Design review of a minibinder against a cupin domain-containing protein from Phyllobacteriaceae

Target sequence: MRRLSAPRGDAIPNNDRYPALVYPGVLGGANAPADIHALYARNGWGGGWTWEVFPFHHFHPDAFEALAVASGSARLMLGGPQGEEIDVQAGDVIVLPPGYGHRLIEKRDGFAVCGAYPAGQEDYTTLRDSDGYDDDVLAEMRRVPPPERDPIHGLPYAETA

Starting binder sequence: QEFEPIFPESPEESEEIYKIAEEIAEKLVKEGKLSPNVRINGMAALTDEKGEEYLVIDFQILKSKKNPKRIKIRGIFPLKRQ

A model of the two together, with the target as the first chain:
Amino acid sequence: MRRLSAPRGDAIPNNDRYPALVYPGVLGGANAPADIHALYARNGWGGGWTWEVFPFHHFHPDAFEALAVASGSARLMLGGPQGEEIDVQAGDVIVLPPGYGHRLIEKRDGFAVCGAYPAGQEDYTTLRDSDGYDDDVLAEMRRVPPPERDPIHGLPYAETA
Amino acid sequence: QEFEPIFPESPEESEEIYKIAEEIAEKLVKEGKLSPNVRINGMAALTDEKGEEYLVIDFQILKSKKNPKRIKIRGIFPLKRQ
């Protein structure tokens, strides 16, 4: 598992309290969307969807987000323009704290992603780089509680992040 | 009734589909059916059992001092590609 951070940008705030988490190969071949969503639900993560990552830079000021790669591979930009490009493939999982920028750069081989959110955060907001943020957005981000458990191992999130 | 997701093959196709969603939002704003403060919160492309393609869009009206509560609206639209 890797912990990523990125500086607060002009348009993408990222998160100065919580890192982004990258779990390489953690699904161990159990990548079918039904199995991923069942795993999420066992660990208290819901509001699930299966599709892809937007090609524009965006963030959710009011929710943590889990993104599990069900099939294919992609290159993502995480953390705004001064962030980091990462390569992901089926079996990988990413967890993003509130405000953490993300967008699709490149994909292949039928890239598909399963997303989910902690209980109480399923009604999330999407903002993009063109929306920017202000002090009200930053205050909202600070009020978002961390989940009790990580979405994958079900371990206390405060001990994982 | 039963829908299957359509996954764009490339970032360029993803951008094309997103542009279609933005055009739908712009049209609805011009028609007075959505607030100009609308954003796309989420979306997915789907096909039905007859092979017809659709775009499901989760719109949101951002909260503001005048509208302190976020409003969410889901729409389903035919997906027309160029």

Every structure and effect described here came from a computed model of the complex, and none was measured.

The first candidate, p.Ile6Val, left predicted affinity essentially unchanged. This binder loop residue hydrogen-bonded to the target's Trp51 through its backbone, and valine kept the bond. A main-chain contact would not be expected to depend on the missing methyl group. The starting design remained the current lead.

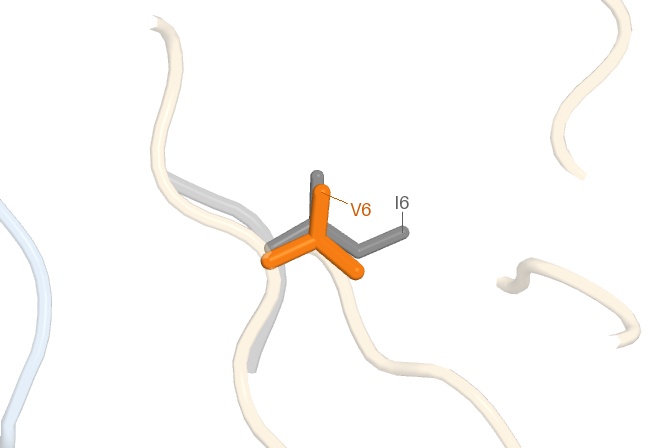
The p.Ile6Val site, with the old side chain in gray and the new one in orange; target residues are blue in the close-ups, though none lies near enough to be drawn here. Dashes in these pictures mark polar contacts in a single prediction; the description keeps to bonds found in a majority of the models.

With p.Met43Ile, predicted affinity fell, and the change was dropped. Met43, on the binder's first strand, had rested against both Trp51 and Phe54 of the target, whereas isoleucine reached only Phe54. The binder's Arg70 also traded its hydrogen bonds to the backbone of target Asp123 and Tyr124 for a salt bridge with Glu140. A long, flexible methionine probably spanned the two aromatic rings better than a shorter, branched side chain could.

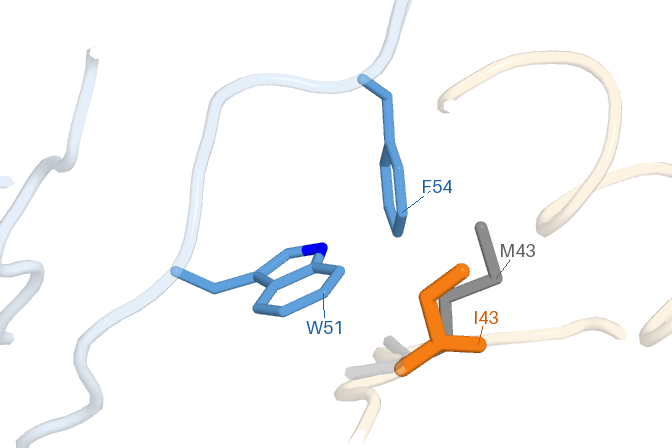
The p.Met43Ile change, with target Trp51 and Phe54.

The p.Ala44Phe candidate had about the same predicted affinity as the current lead and was not kept. Alanine and phenylalanine both lay against target Trp51 from the first strand. The position evidently had room for a ring, but the added bulk found no new partner.

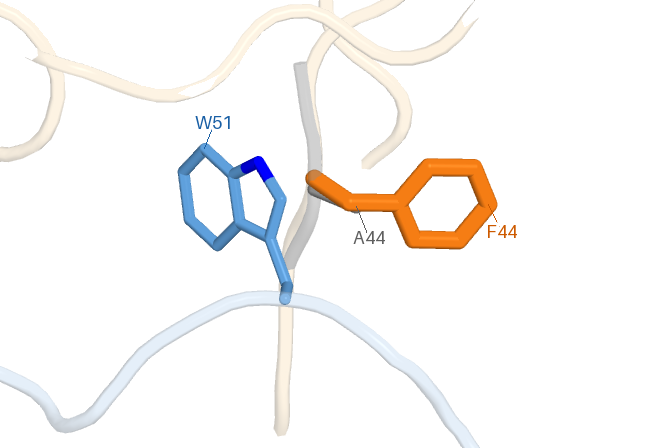
The p.Ala44Phe change beside target Trp51.

For p.Ala45Glu, predicted affinity was lower, so alanine stayed. Both side chains touched target Trp51 from the same strand, and the only contact lost was between binder Asn41 and target Thr125. The contacts did not clearly explain the result, although a carboxylate pressed against a largely nonpolar ring may have shed water without gaining a charged partner.

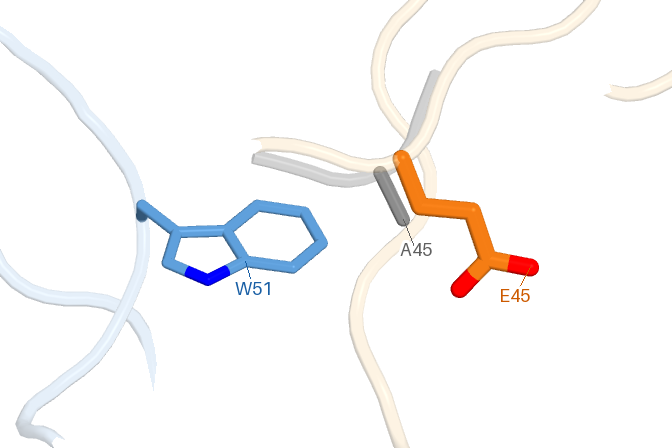
The p.Ala45Glu change beside target Trp51.

With p.Gly42Lys, predicted affinity rose, and this candidate became the current lead. Gly42, also on the first strand, had only grazed target Phe54, while lysine brushed Trp49, Phe54 and Tyr124. Elsewhere, binder Tyr18 stopped packing against target Arg128, and binder Asn41 against target Thr125. Such light new contacts offered little explanation. Lysine may have steadied the strand, since glycine is a poor strand former, or its long chain may have begun to fill space among the aromatic rings.

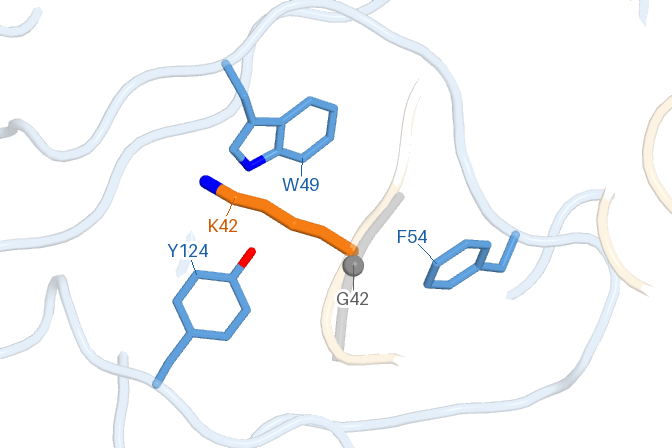
The p.Gly42Lys change, with target Trp49, Phe54 and Tyr124.

The p.Leu62Asp change was predicted to weaken binding and was discarded. Leu62, in a binder loop, had packed against target Leu127, but aspartate made no lasting contact. The binder's Gln60 and Arg70 lost hydrogen bonds to the backbone of target Thr126 and Asp123, respectively, and binder Lys63 lost a salt bridge to target Glu140. A few contacts formed elsewhere, including binder Arg39 against Leu127. A short, charged side chain was probably a poor substitute for leucine's nonpolar fit, and its neighbors seemed to shift as a result.

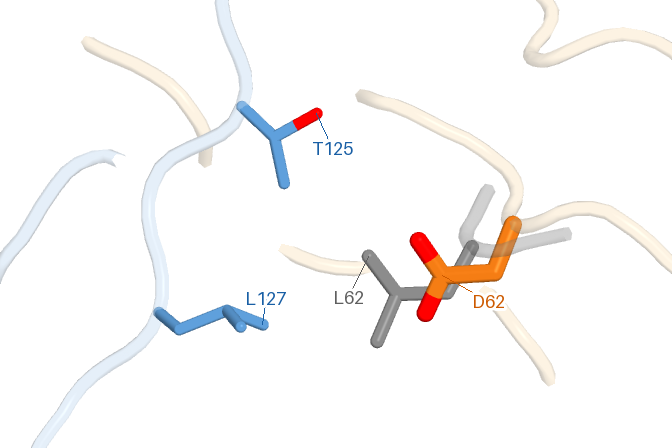
The p.Leu62Asp change, with target Thr125 and Leu127.

Predicted affinity decreased sharply with p.Arg39Tyr, which was rejected. Arg39, on the first strand, had lain against target Asp131 and formed a salt bridge with it. Tyrosine touched Asp131 and Leu127 but could not supply the charge. The surroundings also rearranged: binder Leu62 left Leu127 and the Lys63 bridge to target Glu140 broke, while binder Lys65 and Lys66 picked up contacts with target Asp131 and Asp136. The new contacts apparently could not make up for the lost ion pairs and disturbed packing.

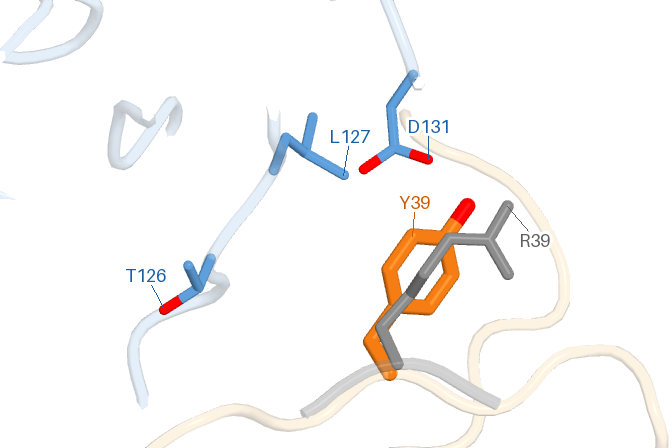
The p.Arg39Tyr change, with target Thr126, Leu127 and Asp131.

The p.Glu22Ile candidate showed no clear shift in predicted affinity, and the current lead stood. Glu22, on the binder's first helix, had formed a salt bridge with target Arg128. Isoleucine held no consistent contact, while binder Gln60 gained some packing against target Thr126. This salt bridge seemed dispensable, perhaps because an ion pair open to water contributes little net energy.

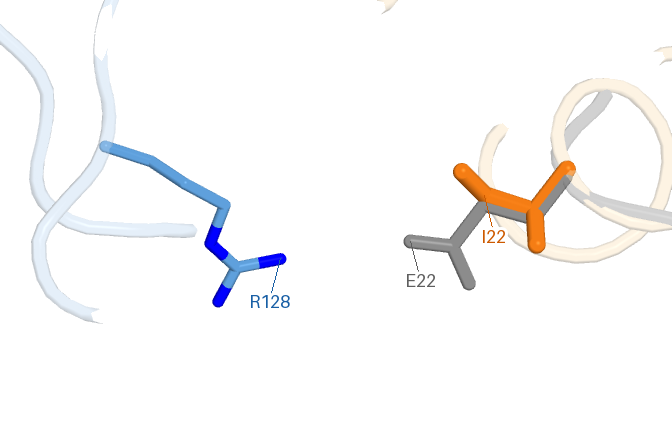
The p.Glu22Ile change near target Arg128.

With p.Pro11Val, predicted affinity increased, and the candidate took over as the current lead, carrying Lys42 with it. In the preceding lead, Pro11 on the first helix had packed against target Glu106. Valine instead lay against Leu104 and Ile105 on the same target strand, while binder Gln60 lost contact with target Thr125. A small, branched hydrocarbon plausibly suited these nonpolar residues. Proline had also reached them in the starting model, however, so the gain may have come from a better fit or from the backbone freedom that replacing proline allows.

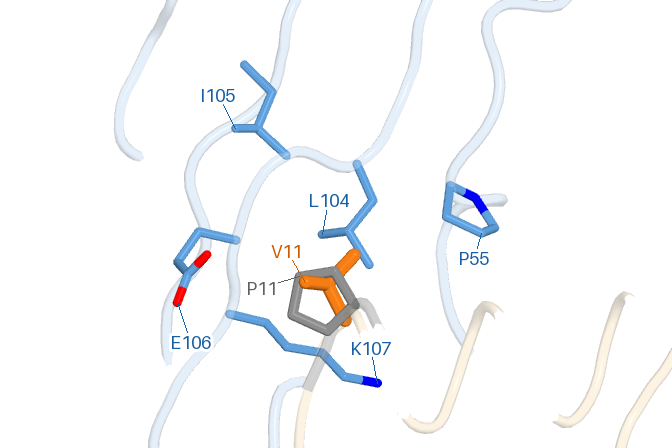
The p.Pro11Val change, with target Pro55, Leu104, Ile105, Glu106 and Lys107.

The p.Arg39Pro candidate was expected to be a much weaker binder and was set aside. Proline gave up both the packing and the salt bridge with target Asp131, and only skimmed Thr126. Binder Gln60 lost its hydrogen bond to the Thr126 backbone, and binder Arg70 loosened its hold on target Asp123 while pairing with Asp62 and Glu140. Proline may have distorted the strand, but tyrosine had also been very costly here, so their shared loss of the charge facing Asp131 was the simplest interpretation.

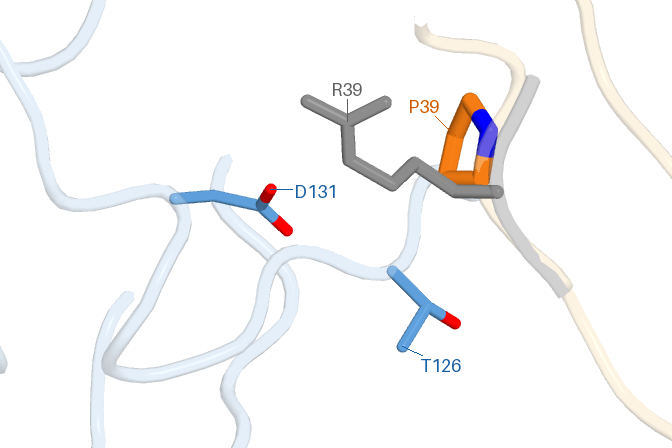
The p.Arg39Pro change, with target Thr126 and Asp131.

Predicted affinity was lower for p.Phe7Ala, so phenylalanine was retained. From the loop ahead of the first helix, the binder's Phe7 had covered target Thr50, Trp51 and Ala112. Alanine lost all three and touched only Gly110. A methyl group was most likely too small to bury the surface that the ring had covered.

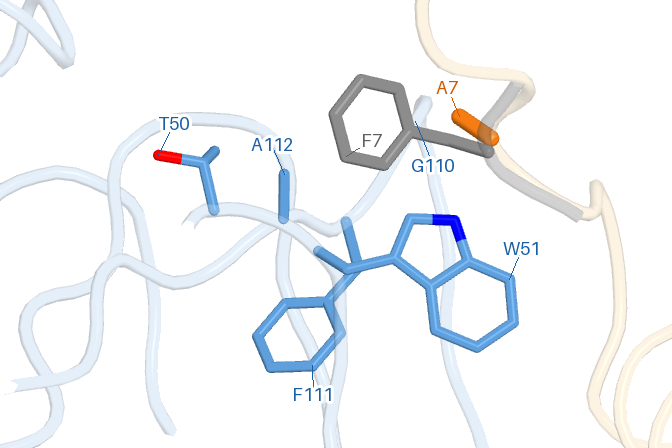
The p.Phe7Ala change, with target Thr50, Trp51, Gly110, Phe111 and Ala112.

The p.Glu15Gln change made no appreciable difference to predicted affinity and was not adopted. Glutamate on the first helix had leaned on target Pro55, and glutamine did the same. Proline offered no charged partner, so the binder's negative charge probably had little role in that contact.

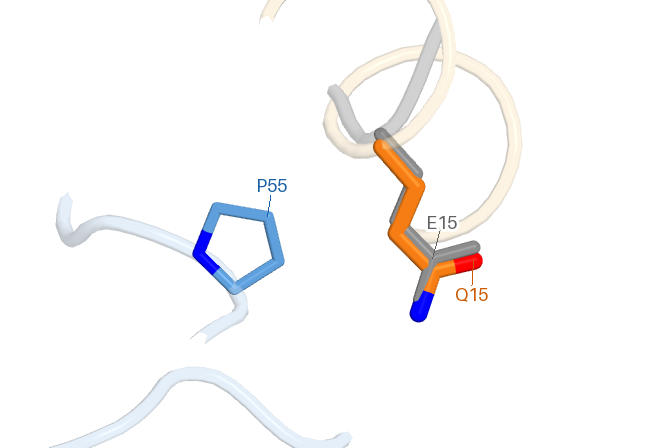
The p.Glu15Gln change beside target Pro55.

For p.Glu15Ile, predicted affinity held level, and Glu15 stayed in the current lead. Isoleucine also rested on target Pro55. Since charged, neutral polar and hydrophobic side chains all performed alike, this contact appeared to need only a little carbon surface.

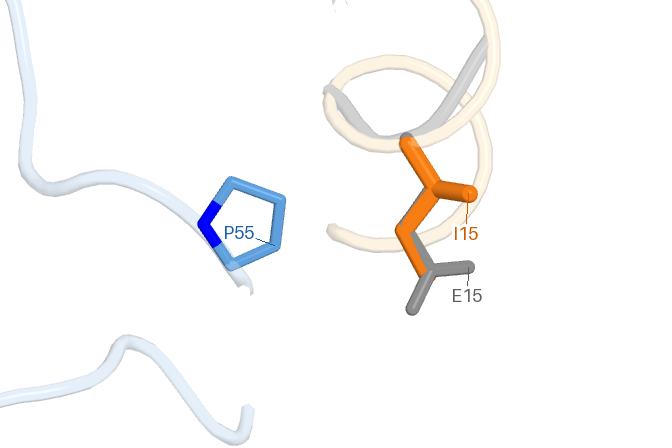
The p.Glu15Ile change beside target Pro55.

With p.Pro5Ser, predicted affinity was about the same, and the change went no further. This binder loop position exchanged a glancing contact with target Trp51 for one with Thr50. Binder Tyr18 meanwhile lost its hydrogen bond to target Arg128 and gained packing against Phe54. Position 5 seemed too peripheral to matter much.

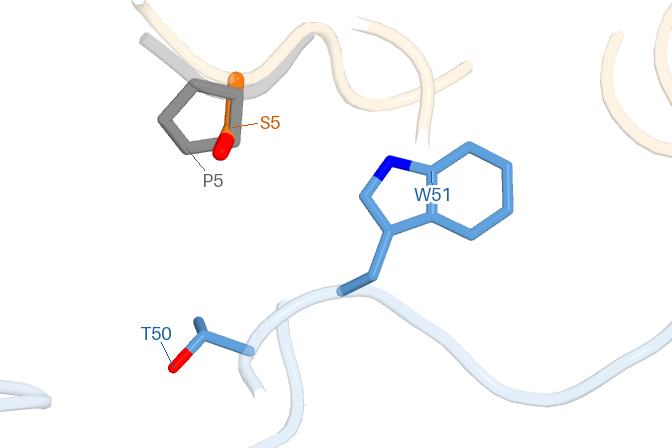
The p.Pro5Ser change, with target Thr50 and Trp51.

The p.Asn41Gln candidate was expected to bind about as well as the current lead and did not replace it. Asn41, on the first strand, had hydrogen-bonded to the backbone of target Tyr124, and to Thr126 through both its main chain and its side chain. Glutamine kept the Tyr124 bond and the main-chain bond, lost the side-chain bond to Thr126, and added packing against Tyr124. Either amide seemed able to serve this stretch of target loop.

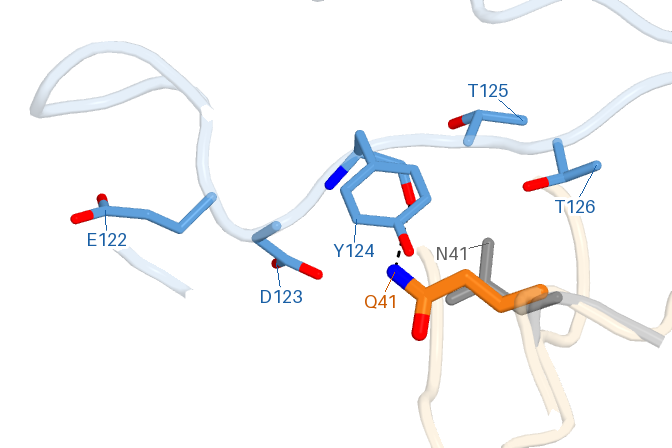
The p.Asn41Gln change, with the target loop from Glu122 to Thr126.

Predicted affinity stayed roughly where it was with p.Arg70Gln, which was not carried forward. From a binder loop, Arg70 had formed a salt bridge with target Asp123, hydrogen-bonded to Thr125 and to the backbone of Asp123 and Tyr124, and packed against Asp123 and Thr125. Glutamine kept only the Thr125 hydrogen bond. New packing by binder Asn41 on target Tyr124 and binder Gln60 on Thr125 may have compensated. The result also suggested that shifts in Arg70's contacts were not the main cause of the earlier declines.

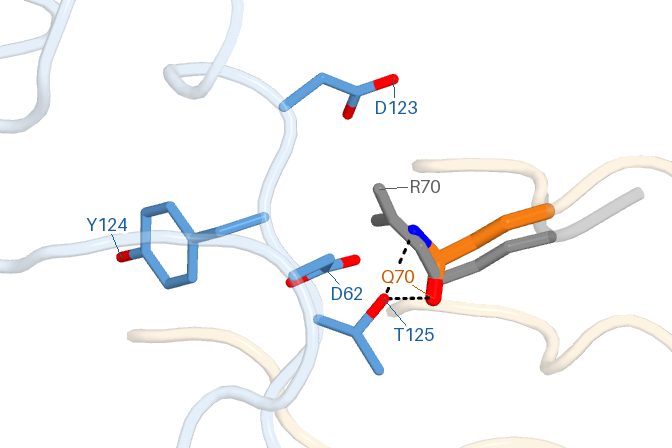
The p.Arg70Gln change, with target Asp62, Asp123, Tyr124 and Thr125.

With p.Leu62Trp, predicted affinity decreased, and leucine was kept. Tryptophan still packed against target Leu127, and binder Asn41 and Lys42 gained contacts. As with aspartate, though, binder Gln60 lost its hydrogen bond to the backbone of target Thr126, and binder Arg70 lost its bond to that of Asp123. Hydrophobicity alone was apparently insufficient. Leucine's size and shape may have let it meet Leu127 while leaving Gln60 in place.

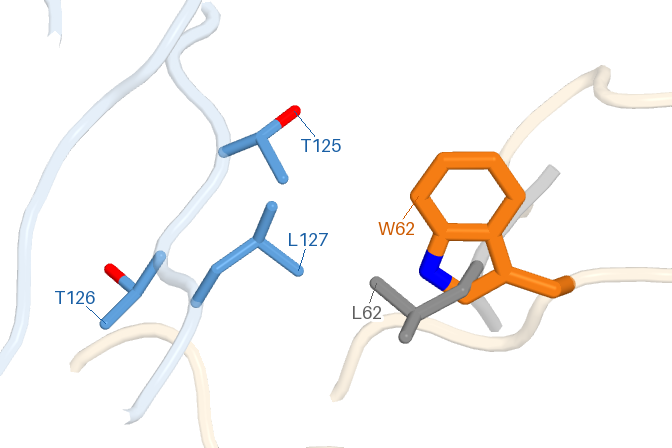
The p.Leu62Trp change, with target Thr125, Thr126 and Leu127.

The p.Ile17Val change had no notable effect on predicted affinity and was left out. Ile17, on the first helix, had only just reached target Trp51, and the shorter valine made no regular contact. Binder Tyr18 again gave up its hydrogen bond to target Arg128 and gained packing against Phe54. So marginal a contact with Trp51 had probably contributed little.

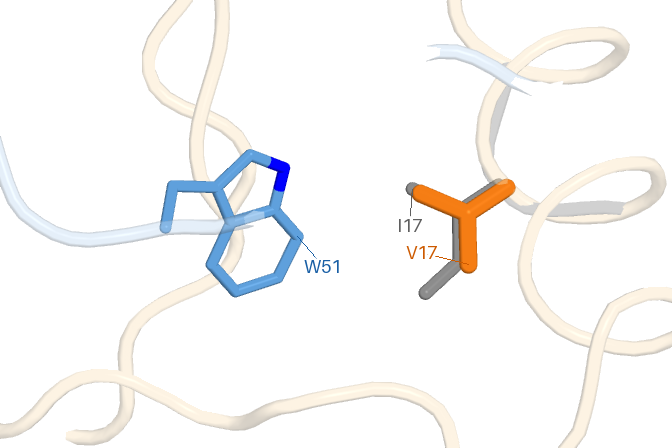
The p.Ile17Val change near target Trp51.

The best design overall was therefore p.Pro11Val/p.Gly42Lys. Its predicted affinity was far higher than that of the starting design, and its interface was modelled with confidence.

Final binder sequence: QEFEPIFPESVEESEEIYKIAEEIAEKLVKEGKLSPNVRINKMAALTDEKGEEYLVIDFQILKSKKNPKRIKIRGIFPLKRQ

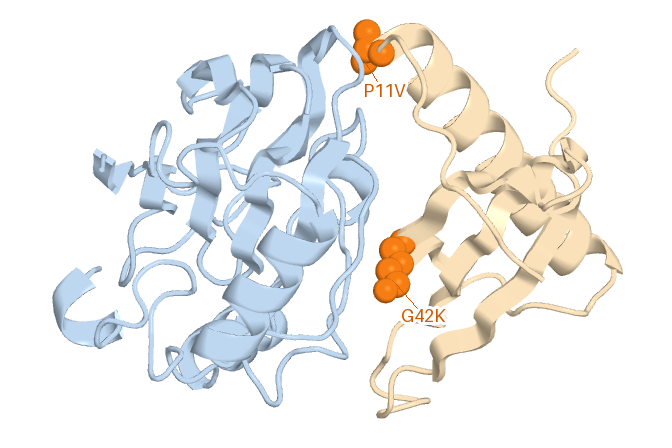
The final complex, with the target in pale blue, the binder in pale orange and the side chains that differ from the start as orange spheres.

Taken together, the predictions favored well-fitted nonpolar cover for the target's Trp51 and Phe54 region: a large ring at binder position 7, a long, flexible methionine at 43, and alanine over glutamate at 45. They also preferred valine to proline at 11, facing target Leu104 and Ile105, and lysine to glycine at 42. Only one replacement was tried at each of these sites, so whether position 42 needed a positive charge remained open.

Along the target loop from Asp123 to Asp131, the predictions most strongly favored arginine at binder position 39, paired with Asp131, and they favored leucine at 62 against Leu127. Either amide served at 41. Binder Gln60 was never changed, but every candidate that lost its hydrogen bond to the Thr126 backbone had lower predicted affinity, so that bond looked worth preserving.

Binder positions 5, 6, 15, 17, 22, 44 and 70 tolerated the replacements tried, even where a salt bridge disappeared. The changes the predictions argued against were removing the arginine at 39, shrinking the side chains at 7 or 43, placing an acid at 45 or 62, and enlarging 62 to tryptophan.